Substitutions in a minibinder against a PadR-family regulator

A tryptophan on a strand, in the company of tyrosines and a run of arginines, is the most distinctive residue of this site on a bacterial transcriptional regulator of the PadR family. The binder is a 94-residue helical miniprotein. Nothing here comes from an assay: the structures and all effects on binding are a model's predictions.

Target sequence: MFMPYMKSHRATLDRELKKGSAELLVLSLLEGRPRHGYEISQMIELRSEGAVRFNVASFYPLLYRLEKRGWIVGRWVEKAGQRRRRYYRLTAQGKQTLKEQQSTWLQFVAAMQRITGLRHA

Starting binder sequence: GLDALAQELIDEIEDSRSPAAPAIGDRMTRRLSLYVTALARFARRLLGNDDPAVSYDAIIDAAAGNPRFRRFKRRQDRRAERYLRGLQRELRAA

Modelled complex:
């Protein structure tokens, strides 16, 4: 049961959703091809129908942390007639981490479905 | 605010032909990372939660409604804005 007073100390389930989802979302969007930071943030907002939204001041530090961990790498790219953009791609370690995070998330969702009975809401 | 200024600076970096622009972008990103770290550390102290499994984003969100956190964040926003405006001036002069 989620206690109302604990809103400032969030339940374990809520923490797990927030802890894993931002990193998982970014890594997932980079699985197919490199993307620039603005593109990644727009895709997250669009595909979540506004439920997940990042401002610039929090999103770029997230990319920085993923890069420092060695999961993604960014480089500045100039193309003729286009704006200079920083593109990110997954590293080999990032691909492995993505698989692990996907597995953990699916296990978590499956457990919650068994407990709540919700499957295809 | 800080978000609008950061977006403006990113746009200027992307439009610049200066060889200094990539380094300025890296400095902006590093400074914003320090900003987020400062907010997360203050939020952990404020809420009494040092659990390392709780991410920076989660602890900051948990503190967002607290008046003391809002005052701290306002100060950190102003400091980060001053720094970014300095980078902006540097880029324009380059």
């Amino acid at each position: 049961m989620f206690m109302p007073y604990m809103k400032s100390h969030r339940a374990t389930l809520d923490r797990e959703l927030k802890k894993g989802s931002a990193e998982l979302l970014v890594l997932s969007l980079l699985e197919g091809r490199p993307r620039h930071g603005y593109e990644i943030s727009q895709m997250i907002e669009l595909r979540s129908e506004g439920a997940v939204r990042f401002n610039v001041a929090s999103f770029y530090p997230l990319l920085y942390r993923l890069e420092k961990r060695g999961w993604i790498v960014g480089r500045w790219v100039e193309k003729a007639g286009q704006r200079r953009r920083r593109y990110y791609r997954l590293t080999a370690q990032g691909k492995q981490t993505l698989k692990e995070q996907q597995s953990t998330w699916l296990q978590f969702v499956a457990a919650m479905q068994r407990i709540t009975g919700l499957r295809h809401a | 605010g800080l978000d609008a200024l950061a977006q403006e600076l990113i746009d200027e970096i992307e439009d610049s032909r200066s060889p200094a622009a990539p380094a300025i972008g890296d400095r902006m990103t590093r400074r914003l990372s320090l900003y987020v770290t400062a907010l997360a550390r203050f939020a952990r102290r404020l809420l009494g939660n040092d659990d390392p499994a709780v991410s920076y984003d989660a602890i900051i969100d948990a503190a967002a409604g607290n008046p003391r956190f809002r005052r701290f964040k306002r100060r950190q926003d102003r400091r980060a804005e001053r720094y970014l405006r300095g980078l902006q001036r540097e880029l324009r002069a380059a």

Each variant is made from the working design, meaning the best one so far, and all substitutions are in the binder. The starting design has no reliably predicted position on the target.

The first variant, D11Q+D57N, leaves predicted affinity about where it was. It turns two aspartates, in helices 1 and 3, into neutral amides. The binder's placement is uncertain both before and after, so there are no contacts to compare, and neither substitution is kept.

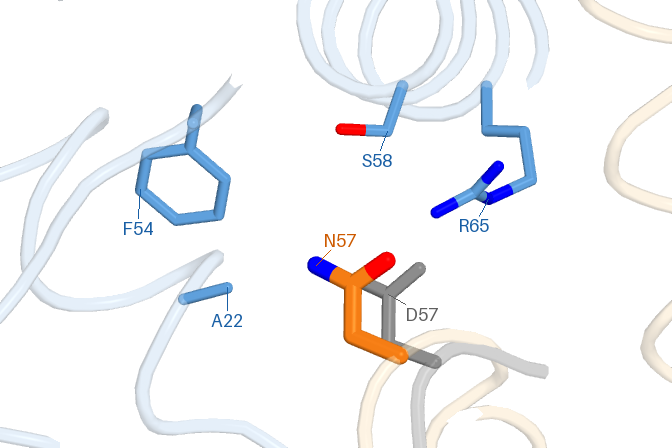
D57N, with the old side chain in gray, the new one in orange, and target Ala22, Phe54, Ser58 and Arg65 in blue. Each close-up shows one of several predicted models, with close polar atoms joined by dashes; the text follows the consensus of the predictions, so the two can differ.

With Y56D, predicted affinity is essentially unchanged. An aromatic ring in helix 3 gives way to a short acid, which might seem to suit an arginine-rich target, but the binder still finds no definite seat. Tyr56 stays.

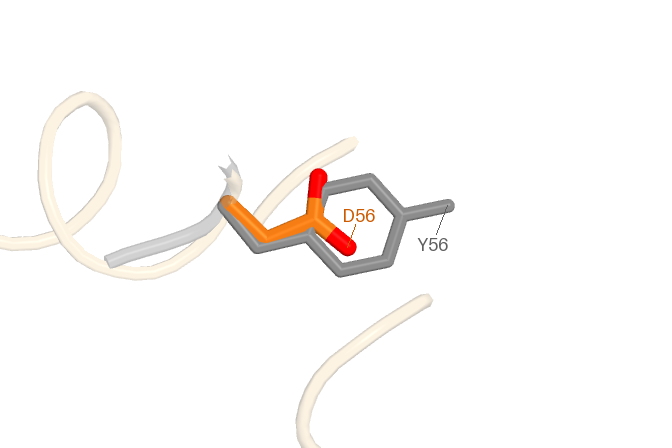
Y56D, with the old binder laid onto the new pose and no target residue near enough to draw.

D26Y+Y56E makes predicted affinity fall. The pair trades an acid for a ring in helix 2 and a ring for an acid in helix 3. With no dependable model of the complex, contacts cannot explain the loss or assign it to either substitution.

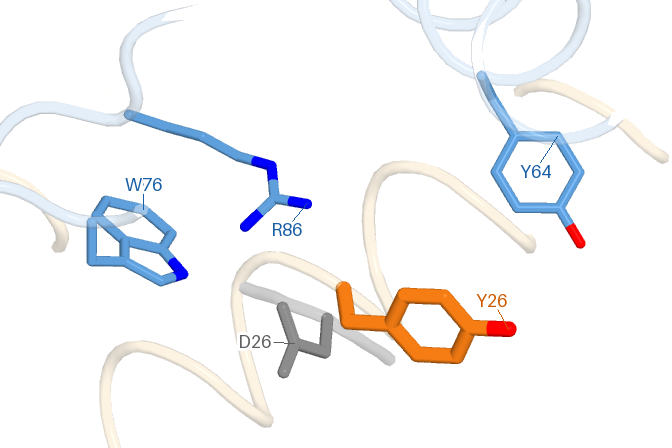
D26Y, shown with target Tyr64, Trp76 and Arg86.

For D26A alone, predicted affinity falls. Alanine removes the carboxylate and is normally comfortable in a helix, which suggests that the acid itself is useful here, perhaps in complementing the target's positive charge. The pose is too uncertain to confirm this.

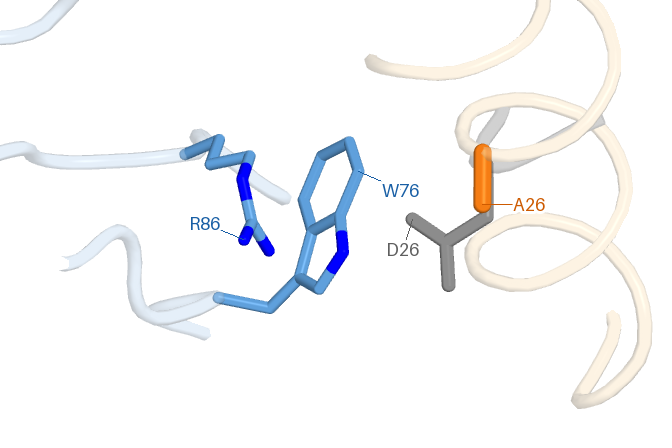
D26A, shown with target Trp76 and Arg86.

S55W lowers predicted affinity. A small polar residue in the loop before helix 3 becomes a large aromatic one. The loop may accommodate the bulk poorly or miss the hydroxyl, but neither version docks clearly enough to tell.

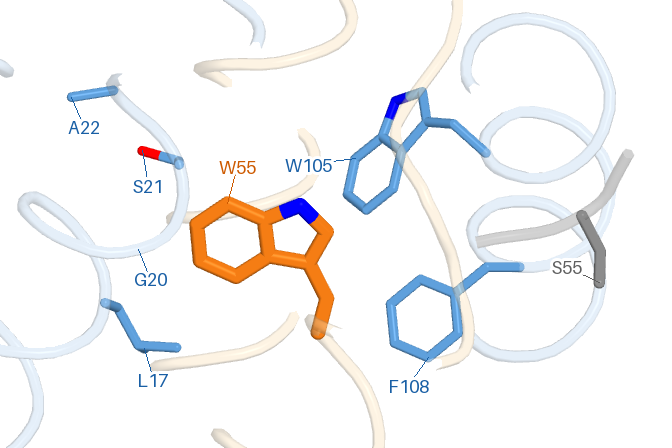
S55W, with the old binder laid onto the new pose beside target Leu17, Gly20, Ser21, Ala22, Trp105 and Phe108.

Under I10A+D26L, predicted affinity drops. Helix 1 loses a branched hydrophobic side chain, while helix 2 gains one in place of its acid. The result fits the other replacements of binder Asp26, although I10A could contribute too, and the binding mode remains unresolved.

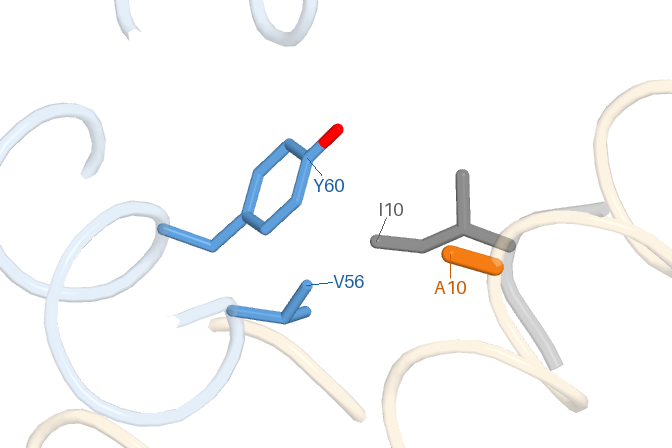
I10A, shown with target Val56 and Tyr60.

S16E brings a fall in predicted affinity. It puts a longer, negatively charged side chain in the loop after helix 1. No trustworthy contacts account for the result, but added negative charge evidently does not help everywhere, even against a basic site.

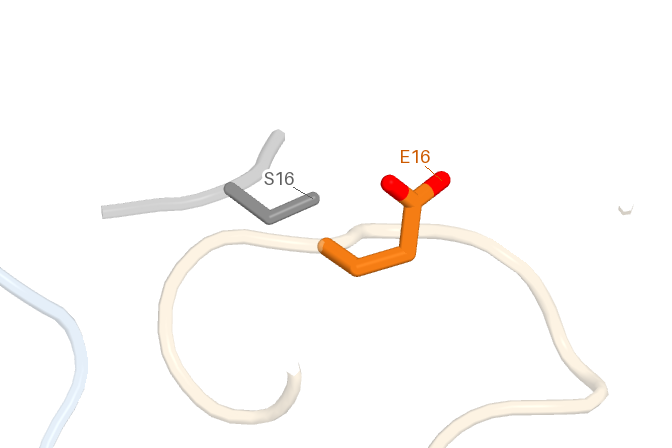
S16E, with no target residue close enough to be drawn.

S18A+A62S makes little difference to predicted affinity. One hydroxyl leaves the first loop and another appears in helix 3, without settling the binder on the target. The starting sequence remains the working design.

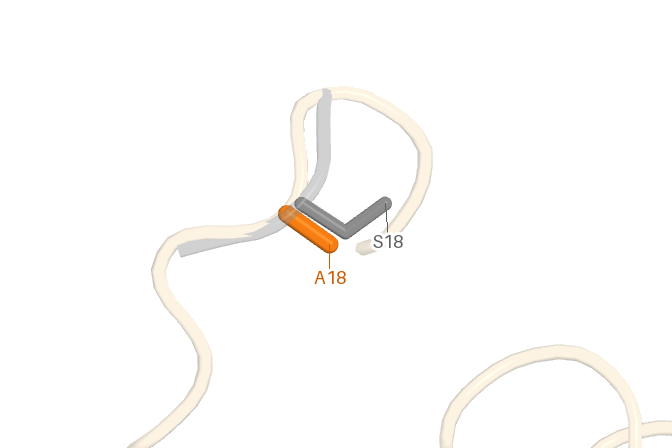
S18A, with no target residue within drawing distance.

With D26M+V36F, predicted affinity goes down. Both substitutions add hydrophobic bulk to helix 2, yet no clear interface emerges. Their effects cannot be separated, though tyrosine, alanine, leucine and methionine at binder position 26 have now all appeared in variants that lose ground.

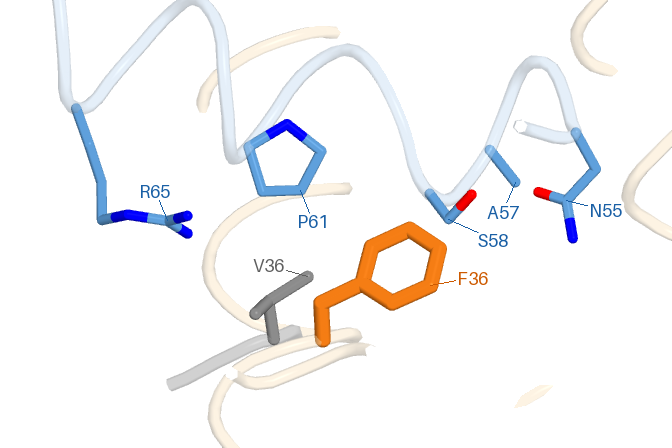
V36F, shown with target Asn55, Ala57, Ser58, Pro61 and Arg65.

Next comes S33N, and predicted affinity rises sharply. The binder now takes a well-defined position, with its Asn33, in helix 2, lying against target Tyr64 and Arg65 and hydrogen bonding to that arginine. Asparagine reaches farther than serine, and its amide offers both a flat surface and a good hydrogen-bond acceptor. That combination plausibly fixes helix 2 against the target's helix. This variant becomes the working design.

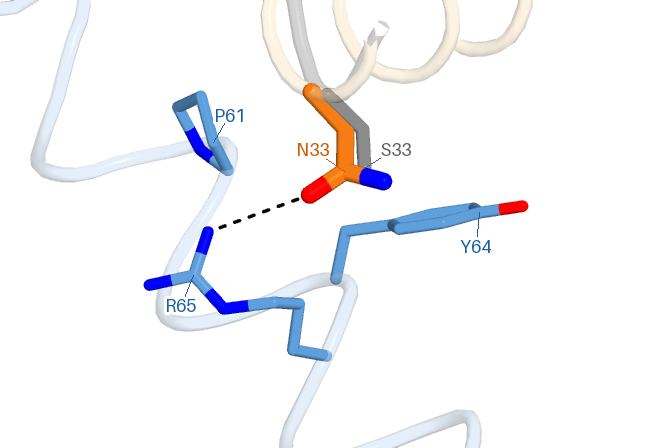
S33N, shown with target Pro61, Tyr64 and Arg65.

On making L32P, predicted affinity falls steeply. In the working design, binder Leu32 rests against target Ala57 and Pro61, a small nonpolar patch; with proline, the complex no longer has a reliable arrangement. Proline lacks both leucine's reach and the backbone NH that a helix needs, so it probably gives up that packing and distorts helix 2 right beside Asn33. Leucine is retained.

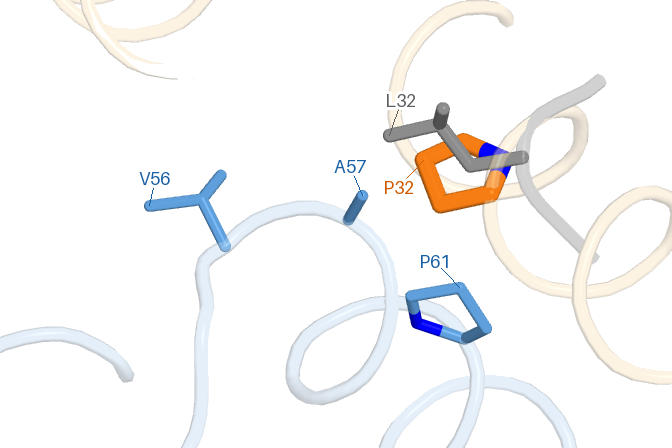
L32P, with the variant laid onto the earlier design's pose beside target Val56, Ala57 and Pro61.

D11Q, this time by itself, reduces predicted affinity. Binder Asp11 in helix 1 only grazes target Arg83, whereas glutamine forms a hydrogen bond to it, and binder Asp3 gains one to the backbone of target Val56. Against that, the backbone of binder Ile13 loses its hydrogen bond to target Arg84, and binder Val54 comes away from target Lys18. These losses, or the missing charge near the arginines, may outweigh the new bonds. Such a cost could have been hidden in D11Q+D57N, which had no settled interface to disturb. Asp11 stays.

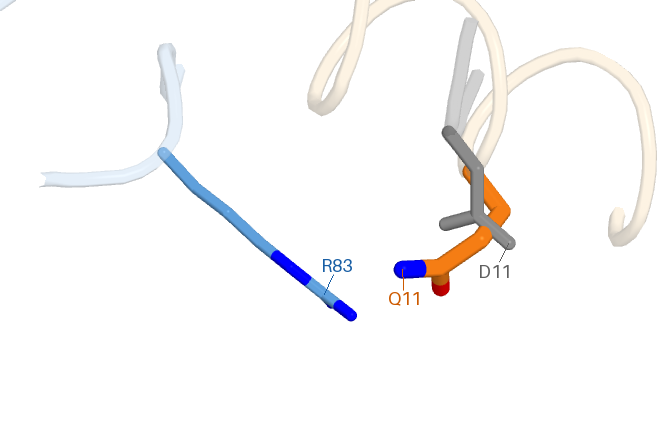
D11Q, shown with target Arg83.

With D15G+G25W, predicted affinity rises. Binder Gly25 in helix 2 scarcely reaches target Trp76, but Trp25 packs against Tyr60, Trp76 and Arg86, where a broad indole suits both the aromatic rings and the flat, charged end of the arginine. In helix 1, Asp15 has a salt bridge to target Arg83, while Gly15 only brushes Arg83 and Arg84. The binder also loses the Ile13 backbone hydrogen bond to target Arg84, and its Asp26 loses a hydrogen bond to target Trp76 and a salt bridge to Arg86. The new packing seems the likeliest compensation, but neither substitution is tested alone. Both join S33N in the working design.

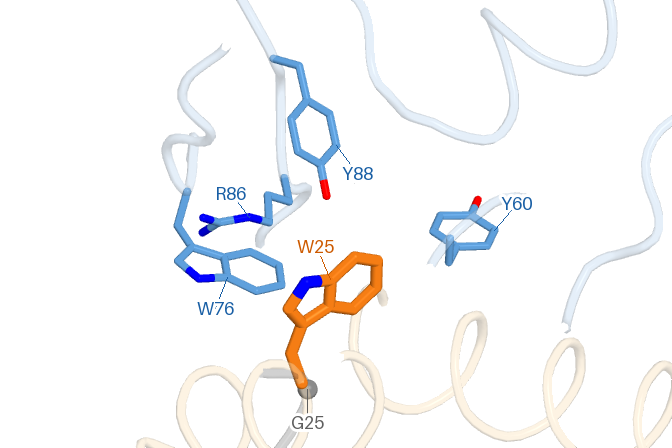
G25W, shown with target Tyr60, Trp76, Arg86 and Tyr88.

After Y56F, predicted affinity holds steady. Either ring in helix 3 lies against target Arg65, suggesting that the hydroxyl is dispensable. Binder Asp11 and Glu14 gain salt bridges to target Arg83, and binder Leu32 picks up packing with target Ala57, but these bring no clear benefit and the substitution is not adopted.

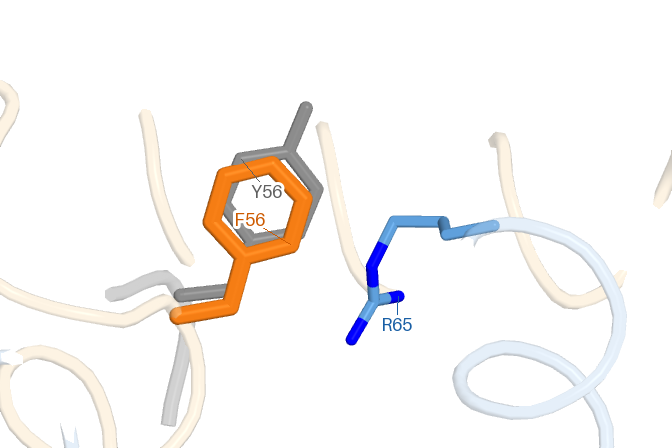
Y56F, shown with target Arg65.

R30F leaves predicted affinity much the same. Arginine and phenylalanine at this helix 2 position both lean on target Tyr64, so the contact appears to depend more on side-chain surface than on positive charge. The working design keeps Arg30.

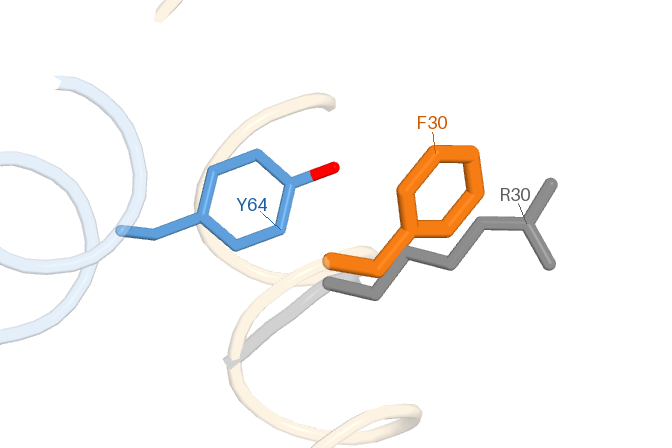
R30F, shown with target Tyr64.

For A23R+A53D, predicted affinity hardly moves. Position 23 in helix 2 has no lasting contact with the target as either alanine or arginine. In the second loop, Ala53 skims target Lys19, whereas Asp53 packs against target Arg15, and binder Leu32 again picks up target Ala57. Bringing this acid next to an arginine yields no evident advantage, and the pair is set aside.

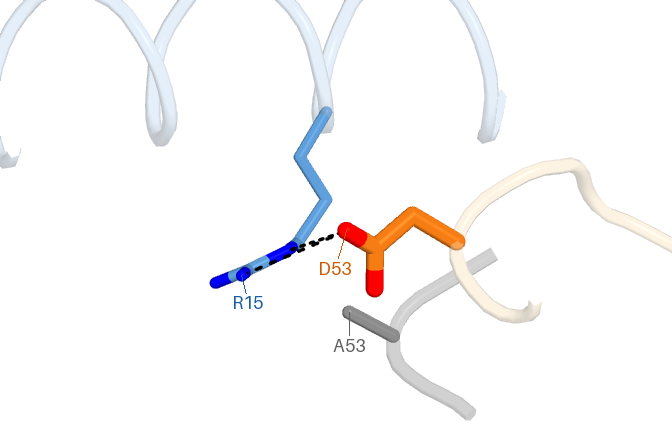
A53D, shown with target Arg15.

P19A has no appreciable effect on predicted affinity. Pro19 in the binder's first loop makes glancing contact with target Arg84, and alanine makes none that persists, so there is probably little to lose. The salt bridges from binder Asp11 and Glu14 to target Arg83 appear again, as does Leu32 packing with target Ala57. Since these accompany unrelated substitutions, they may reflect small shifts in the modelled pose. Pro19 remains.

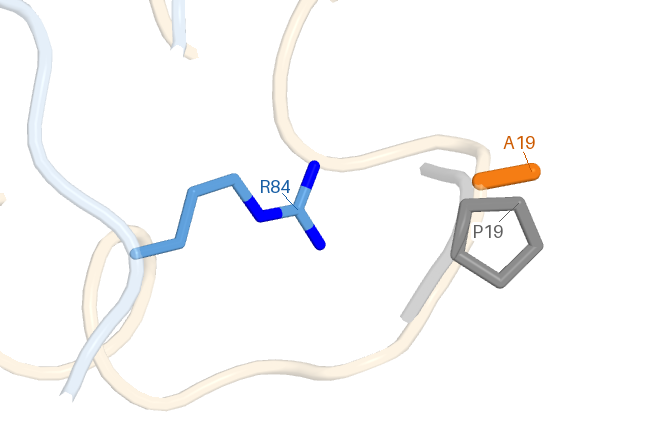
P19A, shown with target Arg84.

With R17Q+T29L, predicted affinity stays level. In the first loop, Arg17 lightly touches target Gln82, Arg83 and Arg84, and glutamine keeps only the touch on Arg84. In helix 2, Thr29 packs against target Tyr64, while the larger leucine reaches Tyr60 as well. Binder Asp11 also gains its salt bridge to target Arg83. The substitutions may each be neutral or may offset one another, and neither is carried forward.

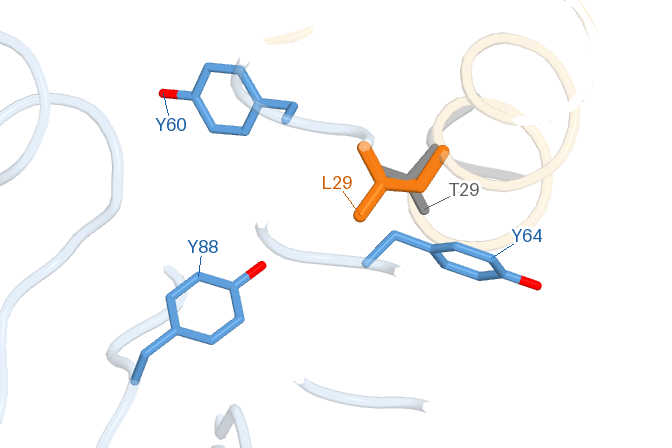
T29L, shown with target Tyr60, Tyr64 and Tyr88.

The best design overall is the starting binder with D15G+G25W+S33N. Its interface is modelled with confidence, and its predicted affinity is far above that of the start.

Final binder sequence: GLDALAQELIDEIEGSRSPAAPAIWDRMTRRLNLYVTALARFARRLLGNDDPAVSYDAIIDAAAGNPRFRRFKRRQDRRAERYLRGLQRELRAA

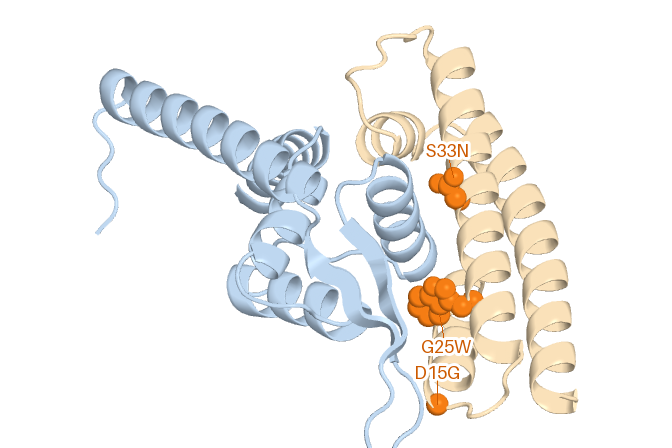
The whole final complex, with the target in pale blue, the binder in pale orange and the side chains that differ from the start as orange spheres.

The predictions favor a binder that lays helix 2 across target Tyr60, Pro61, Tyr64, Arg65 and Trp76. The clearest preference is for asparagine at binder position 33, packing against Tyr64 and hydrogen bonding to Arg65. Tryptophan at 25 fits the patch formed by target Tyr60, Trp76 and Arg86, though its benefit is seen only together with Gly15. Nonpolar Leu32 and Val36 cover target Pro61, and binder Pro22 meets target Trp76 and Arg84. Positions 29 and 30, against target Tyr64, look more permissive, and either tyrosine or phenylalanine serves at 56 against target Arg65.

Around this core, helix 1 sets Leu2, Asp3, Gln7 and Ile10 against target Ala57, Asn55, Val56 and Tyr60 respectively, and its Glu14 forms a salt bridge with target Arg85. In the binder's loops, the Ser18 backbone hydrogen bonds to target Arg84, and Ser55 to the backbone of target Lys18.

On the binder, the predictions argue against proline at 32 above all, and also against glutamine at 11. Glutamate at 16, tryptophan at 55 and nonpolar or aromatic replacements of Asp26 are disfavored too, but on evidence from before the binder had a defined pose, and for Asp26 mostly from paired substitutions. Extra salt bridges to target Arg83 come with no clear gain in predicted affinity. What the predictions favor most is an unbroken helix 2 that pairs a well-placed amide with broad packing against the target's aromatic residues.